Designing a nanobody against a HigA antidote protein

A phenylalanine on one of the target's helices offers a broad, greasy ring for a binder to cover, with an aspartate and a tyrosine nearby on another helix. The target is a HigA family addiction module antidote protein from Pelagicoccus, possibly just one domain of it, and the binder is a nanobody. Every structure and binding verdict here comes from computation, and none from measurement.

Target sequence: MGTICPGEILKEDYLDPLKISQNALGRALGVSPRAINEIVHGRRSITAQMSVRLGAYFRQSPRFWLNIQTECDIREALRSEKKLTAHIRPIGSVAEDPSGYGR

Starting nanobody: QVQLVESGGGLVQAGGSLRLSCAASGFTGKILYMHWYRQAPGKEREWVAAISGSSGSTHYADSVKGRFTISRDNAKNTVYLQMNSLKPEDTAVYYCNVQVVTAERGIDDYWGQGTQVTVSS

Folding the sequences together gives this model.
Amino acid sequence: MGTICPGEILKEDYLDPLKISQNALGRALGVSPRAINEIVHGRRSITAQMSVRLGAYFRQSPRFWLNIQTECDIREALRSEKKLTAHIRPIGSVAEDPSGYGR
Amino acid sequence: QVQLVESGGGLVQAGGSLRLSCAASGFTGKILYMHWYRQAPGKEREWVAAISGSSGSTHYADSVKGRFTISRDNAKNTVYLQMNSLKPEDTAVYYCNVQVVTAERGIDDYWGQGTQVTVSS
């Protein structure tokens, strides 16, 4: 199954069940309906400021939407991990295997 | 009339596991989302995990990814948090939160009393 991104969550889990239009959400958040539309369709990322706005409106953690956005972004990048990292060599160390960073 | 009852907390050694439950009863609306939050002494409440009432999609804070699993039994209106590889930093009161869609297309927000989790080193 593909990456679950915040636009899909916003539309399917919030807007549709609550019968809130994108225009109404834009008015409630004080942002353009175009920004909401672009987020819903995955053309615009949720920023920290937008995450705080959405959290306040839906009575959630201010981190909730940004966390979902970050997970979506990392999963998408990992789809082409071999291509992205093909030319990158881990930094060398006398005392440590580079694969062990973060131990 | 609405009740959320958490259970499953306790004292556990680092590296151990606990399973929290939150049984929901007494509401008439459709569950939108169920969350787990936690609060350590002297700190702000922190979001931990969430599960969608409709799609079952799960979401986790970075600090618990790979160690905690949220799940739900729809027949019993119960949400679970399986906590593995517990660390002293996980010590907190864990709260269940349920968001319910109202007939007026608003959100009602319900909280449990909390259950203490203490992880000793």

Numbering runs sequentially along each chain, without an antibody scheme, and all edits are to the nanobody. At the start, its Tyr33, His35, Trp47, Ala50 and His59 surround that ring, the target's Phe64. Its Tyr33, Ser52 and Ser54 hydrogen-bond to target Asp13, while CDR3 lies along target Leu18, Lys19, Phe58 and Arg59. This design is the first running best.

The first variant combines Y33S in CDR1 with R105K and I107V in CDR3, and is less likely to bind, by the model. Tyr33 had covered target Asp13, Tyr14 and Phe64, Arg105 had lain against Leu18 and Lys19, and Ile107 against Leu18 and Phe58. All the replacements are smaller, so lost packing is plausible, but no reliable pose emerges and no single edit can be blamed.

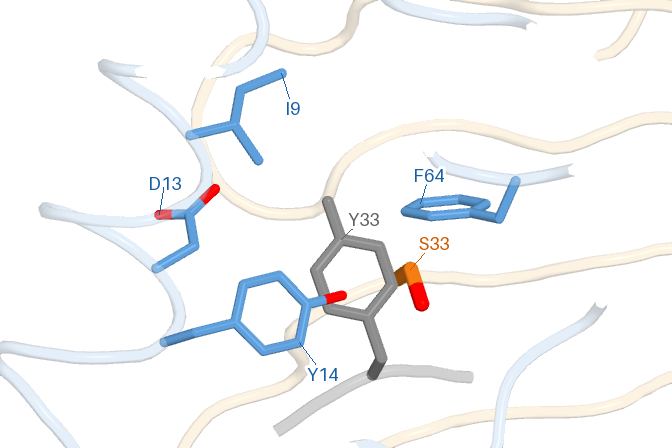
Y33S near target Asp13, Tyr14 and Phe64, with the old side chain gray, the new one orange and target residues blue. Dashes in these pictures mark polar contacts in a single prediction; the description keeps to bonds found in a majority of the models.

D109K, in CDR3, is predicted to bind more weakly. Asp109 only grazed the target's Arg59, and the lysine variant cannot be placed with confidence. Putting a positive charge beside an arginine may be the cost.

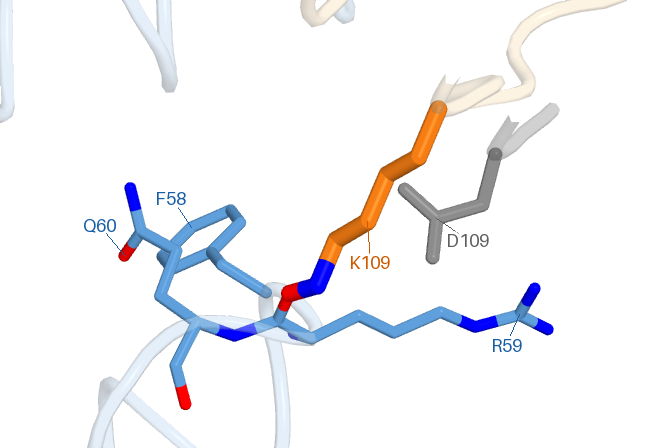
D109K beside target Phe58, Arg59 and Gln60.

G106L, also in CDR3, leaves predicted binding about the same. Glycine and leucine alike just brush target Leu18, so the added hydrophobic group seems to find little to bury. Gly106 stays.

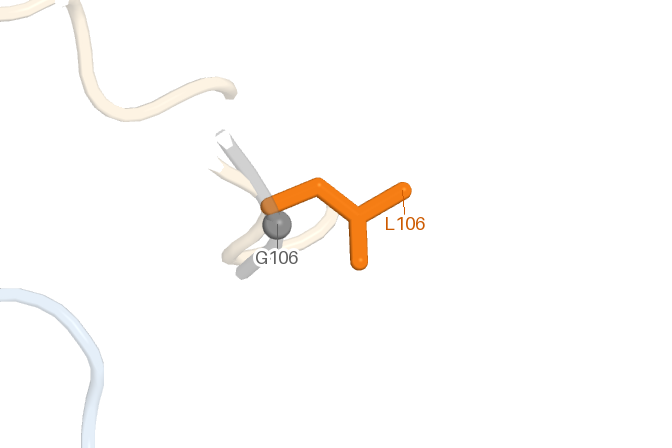
G106L, with no target residue close enough to draw.

With L32E in CDR1 and G106P and D108F in CDR3, the model finds binding less likely. Leu32 had rested on target Tyr14 and Pro17, whereas Gly106 and Asp108 hardly reached Leu18 and Arg59, respectively. A charge on that greasy patch could be costly, as could a stiffened loop, but without a trustworthy pose or separate edits the cause stays open.

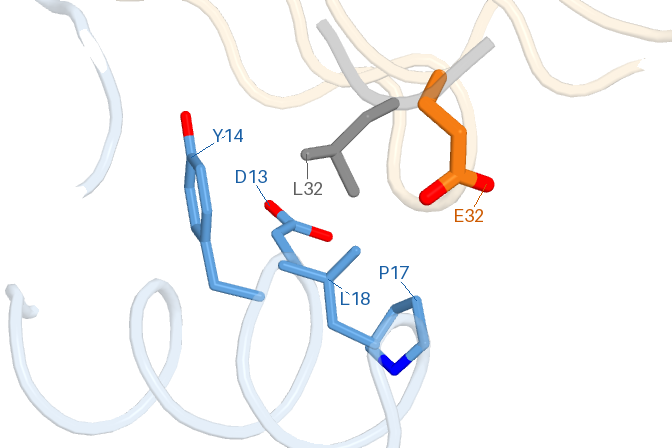
L32E, laid onto the earlier pose, near target Asp13, Tyr14, Pro17 and Leu18.

I107L, in CDR3, is predicted to bind far more tightly. Like the isoleucine, leucine packs against target Phe58 and keeps a backbone hydrogen bond to Arg59, though it gives up Leu18. The nanobody's Gln99 also gains hydrogen bonds to target Tyr14 and Gln60. Moving the side-chain branch one carbon outward may let the loop seat better. This becomes the running best.

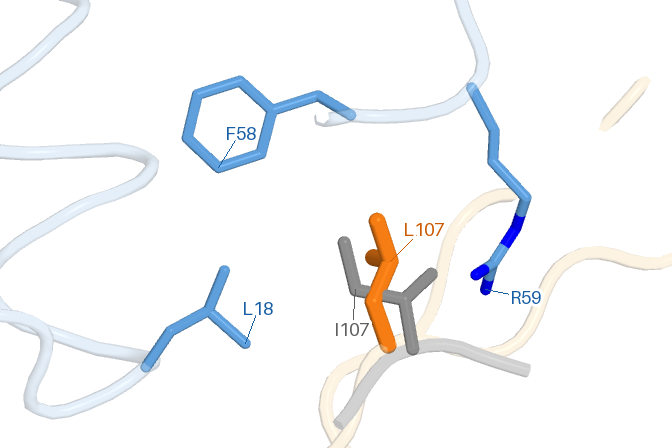
I107L with target Leu18, Phe58 and Arg59.

Predicted binding weakens with R105T in CDR3. Arg105 lay against the target's Lys19, and threonine makes no lasting contact. The loss may matter when nothing else takes over at this edge of the site.

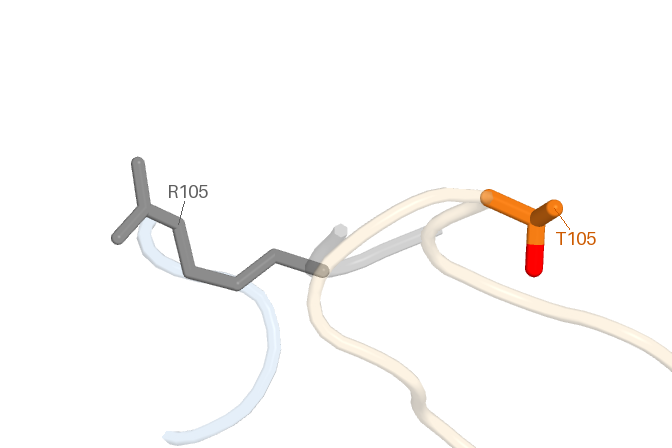
R105T, with the old binder laid onto the new pose and no target residue close enough to draw.

D109N makes binding more likely, by the model, and is carried forward. In the running best, Asp109 had formed a salt bridge with target Arg59; asparagine instead hydrogen-bonds to that residue's backbone. The nanobody's Val101 also gains packing on target Pro17, and Leu107 on Leu18. An amide can donate a hydrogen bond where a carboxylate cannot, and the resulting fit apparently outweighs an exposed charge pair.

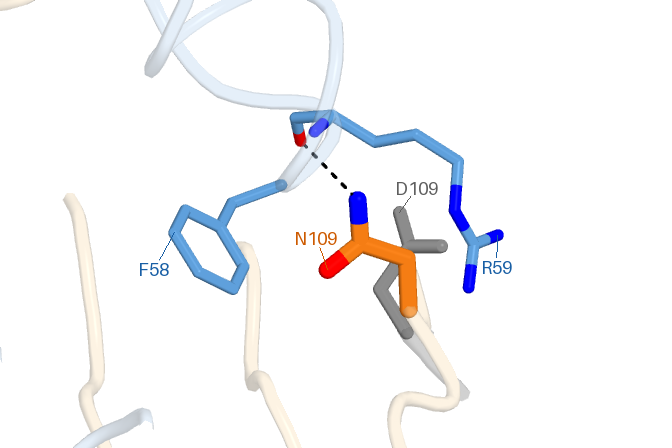
D109N beside target Phe58 and Arg59.

S52N, in CDR2, lowers the predicted affinity. Asparagine keeps serine's hydrogen bond to target Asp13, but the nanobody's Ser54 loses its own, Tyr33 stops packing on Asp13, and Leu32 leaves target Pro17. Arg105 regains target Lys19, evidently too little to compensate. The larger side chain probably crowds its neighbours.

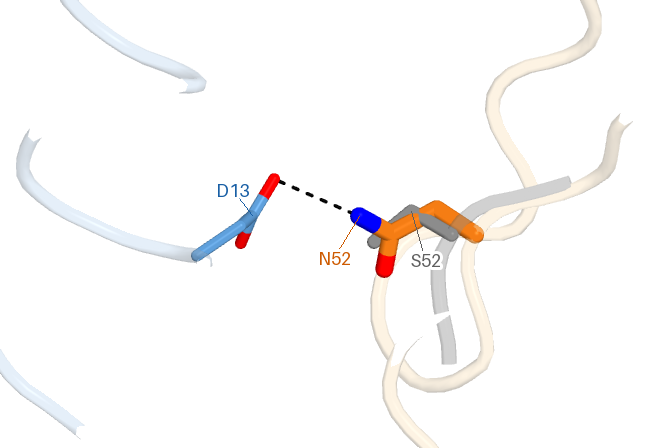
S52N beside target Asp13.

The variant N109W is far less likely to bind, by the model. Asn109 had bonded to the backbone of target Arg59, and with tryptophan there is no dependable pose to inspect. The indole may simply be too bulky for this part of CDR3.

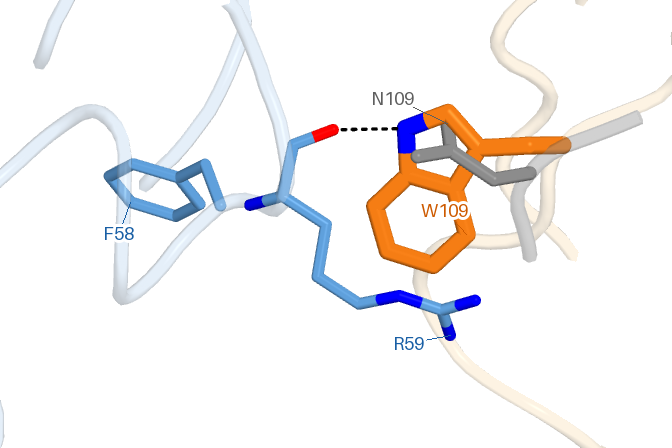
N109W beside target Phe58 and Arg59.

N109Y brings a large drop in predicted affinity. Tyrosine trades the bond to target Arg59 for one to the Phe58 backbone, and packs on both residues. The nanobody's Tyr33 gains a bond to target Asp13, but Gln99 loses Gln60, Val101 loses Pro17 and Leu107 loses Phe58. The ring seems to win its contacts by displacing the rest of CDR3.

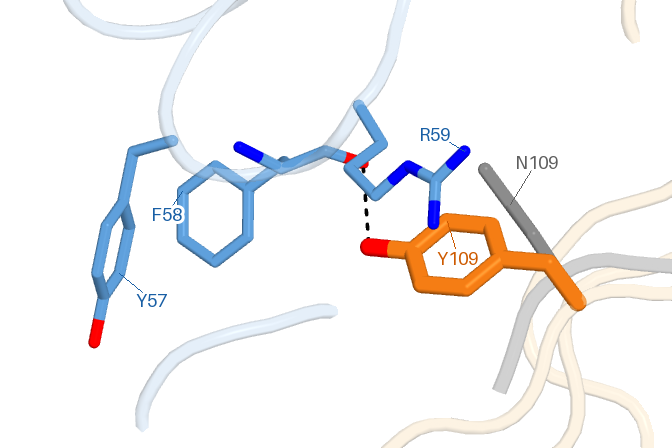
N109Y with target Tyr57, Phe58 and Arg59.

S55D, in CDR2, makes no real difference to predicted binding and is not kept. Serine scarcely reached target Ile4. Aspartate sits near the like charge of target Asp13, and the nanobody's His59 slips off Phe64. Solvent may soften the repulsion at this rim position.

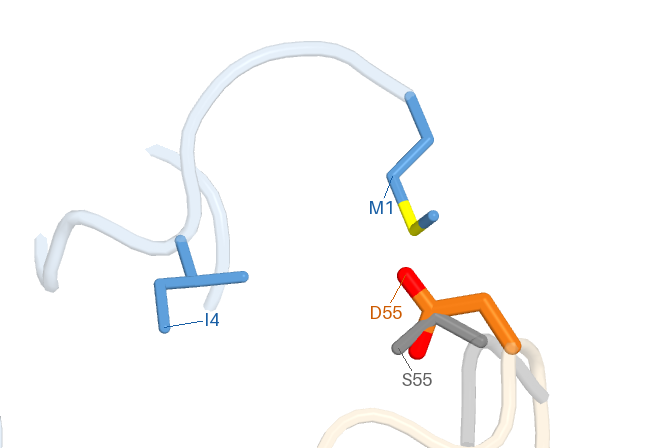
S55D near target Met1 and Ile4.

With Q99N in CDR3, the nanobody is predicted to bind far more weakly. Gln99 had hydrogen-bonded to target Tyr14, Gln60 and the Phe58 backbone, and the variant yields no convincing pose. Asparagine offers the same amide on a chain one carbon shorter, which suggests that reach is essential.

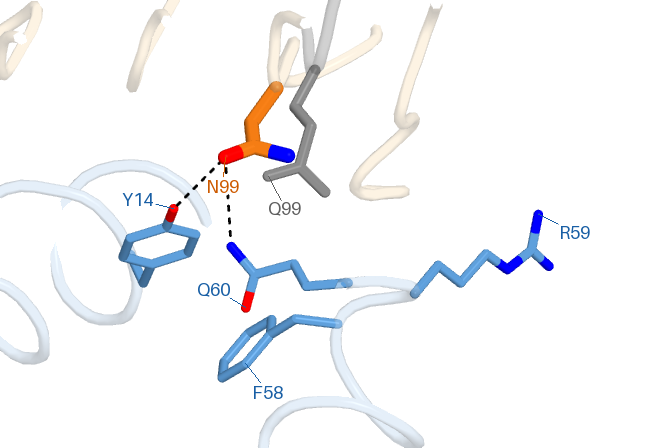
Q99N among target Tyr14, Phe58, Arg59 and Gln60.

H59R, in CDR2, leaves the nanobody much less likely to bind, by the model. Histidine packed on target Phe64 and Ile68; arginine keeps Ile68 and bonds to the Ile4 backbone, but leaves Phe64. The nanobody's Tyr33 and Lys65 add contacts with target Asp13 and Glu71, while Val101 and Leu107 lose Pro17 and Leu18. A compact ring probably suits this hydrophobic surface better than a long, charged chain.

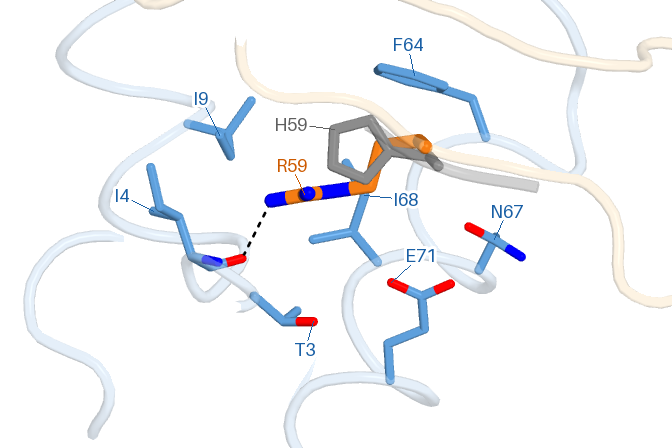
H59R near target Ile4, Phe64, Ile68 and Glu71.

For Y33P, predicted affinity falls sharply. Tyr33 spanned target Ile9, Asp13, Tyr14 and Phe64, and proline retains only Asp13. The nanobody's Leu32 also leaves target Tyr14 and Pro17, and Ser52 loses Asp13, although the backbone at Gly53 and Ser54 now bonds to that aspartate. Losing the large ring and constraining CDR1 probably both hurt.

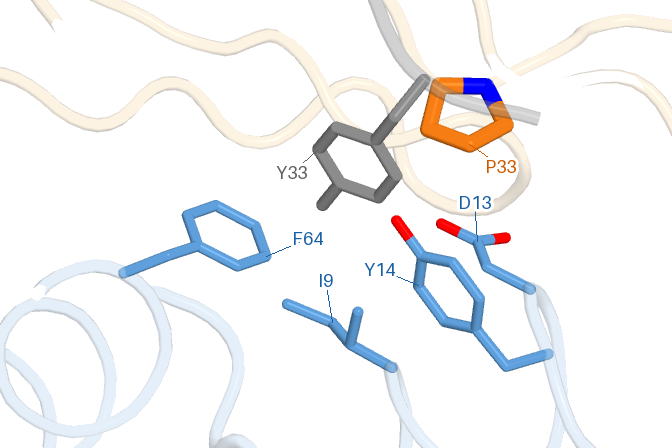
Y33P against target Ile9, Asp13, Tyr14 and Phe64.

Together, S54K in CDR2 and E104P and R105G in CDR3 are predicted to bind more tightly, giving a new running best. Lys54 gives up serine's hydrogen bond to target Asp13 and only skims Glu12 and Asp13. Neither Glu104 nor Arg105 had a stable contact, whereas Pro104 packs on target Lys19 and Gly105 bonds backbone to backbone with Leu18, which Leu107 releases. Proline and glycine may shape a favorable turn, and lysine may suit the acidic surroundings, but their contributions cannot be separated.

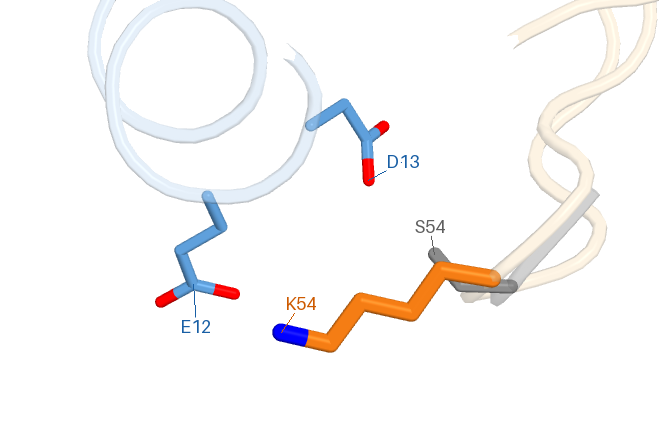
S54K near target Glu12 and Asp13.

S55V makes binding less likely, by the model. Valine, like serine, makes only glancing contact with target Ile4 and Asp13. The nanobody's Ser52 loses its bond to Asp13, and Asn109 its packing on target Arg59. A side chain branched next to the backbone may distort CDR2 while burying little.

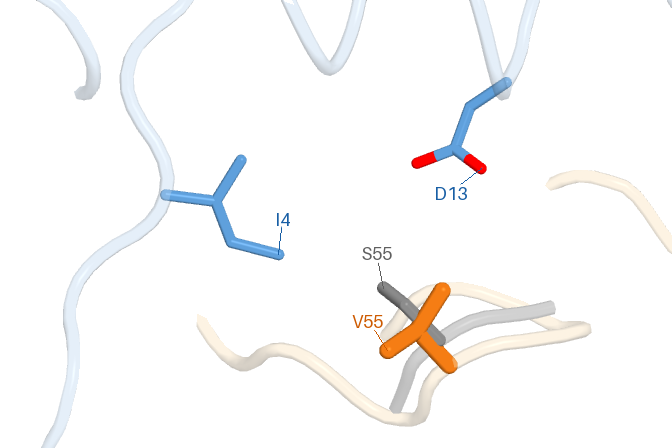
S55V near target Ile4 and Asp13.

The combination of S52G and T58K in CDR2 with G106L in CDR3 leaves the prediction essentially level and is set aside. Gly52 loses serine's bond to target Asp13, but the backbone of the nanobody's Lys54 picks one up, perhaps compensating. Position 58 has no persistent contact either way, position 106 still only brushes target Leu18, and Asn109 stops packing on target Arg59.

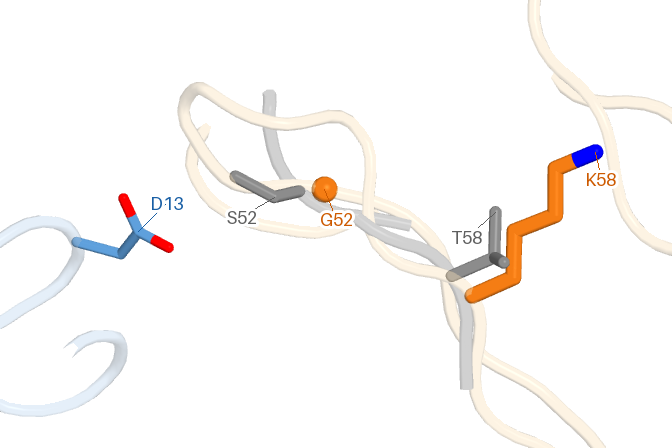
S52G and T58K, with target Asp13.

V101L, in CDR3, is expected to bind more weakly. Both side chains pack on target Pro17 and Leu18, so the contacts do not explain the decline.

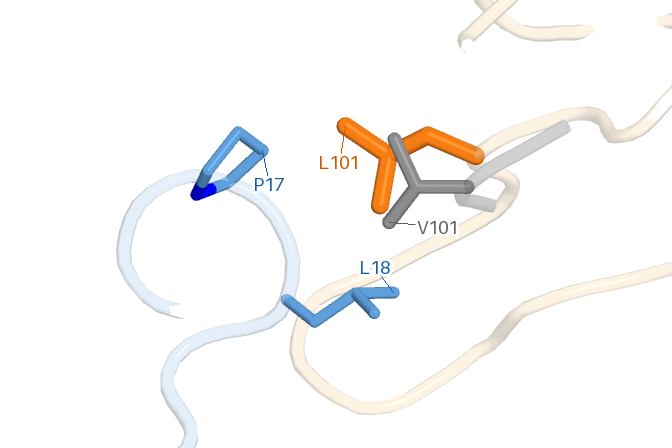
V101L against target Pro17 and Leu18.

The best design overall carries S54K, E104P, R105G, I107L and D109N. It is predicted to bind far more tightly than the start, with moderate confidence in the modelled interface.

Final nanobody: QVQLVESGGGLVQAGGSLRLSCAASGFTGKILYMHWYRQAPGKEREWVAAISGKSGSTHYADSVKGRFTISRDNAKNTVYLQMNSLKPEDTAVYYCNVQVVTAPGGLDNYWGQGTQVTVSS

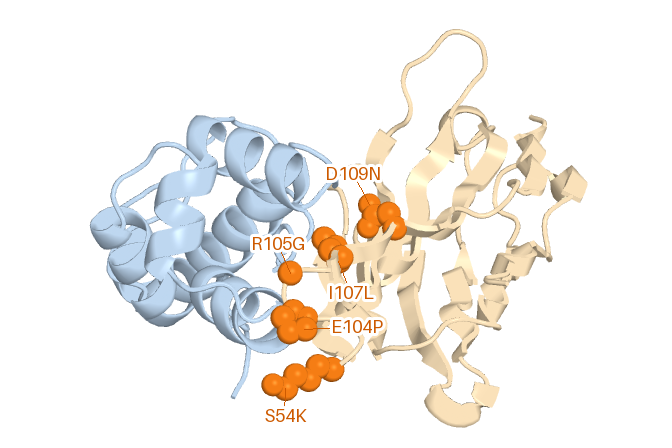
The final complex, with the target pale blue, the nanobody pale orange and the changed side chains as orange spheres.

The predictions favor a binder that covers the target's Phe64 with rings. Tyr33 and His59 have the most direct support, while His35, Trp47 and Ala50 complete the cover but were never varied. In CDR3, the model prefers glutamine at 99 to reach target Tyr14, Gln60 and the Phe58 backbone, leucine at 107 against Phe58, and a small amide at 109 for the Arg59 backbone. Target Pro17 and Leu18 take modest hydrophobic side chains, as in Leu32 and Val101, and Asp13 takes a hydrogen bond from a compact CDR2. Lys54, Pro104 and Gly105 are supported only as a set.

The predictions disfavor aromatic bulk or lysine at nanobody position 109, a shorter amide at 99, proline at 33, arginine at 59, and the larger side chains tried at 52 and 101, along with valine at 55. At this site, a new contact seldom pays, by the model, if it pulls the neighbouring residues off the target.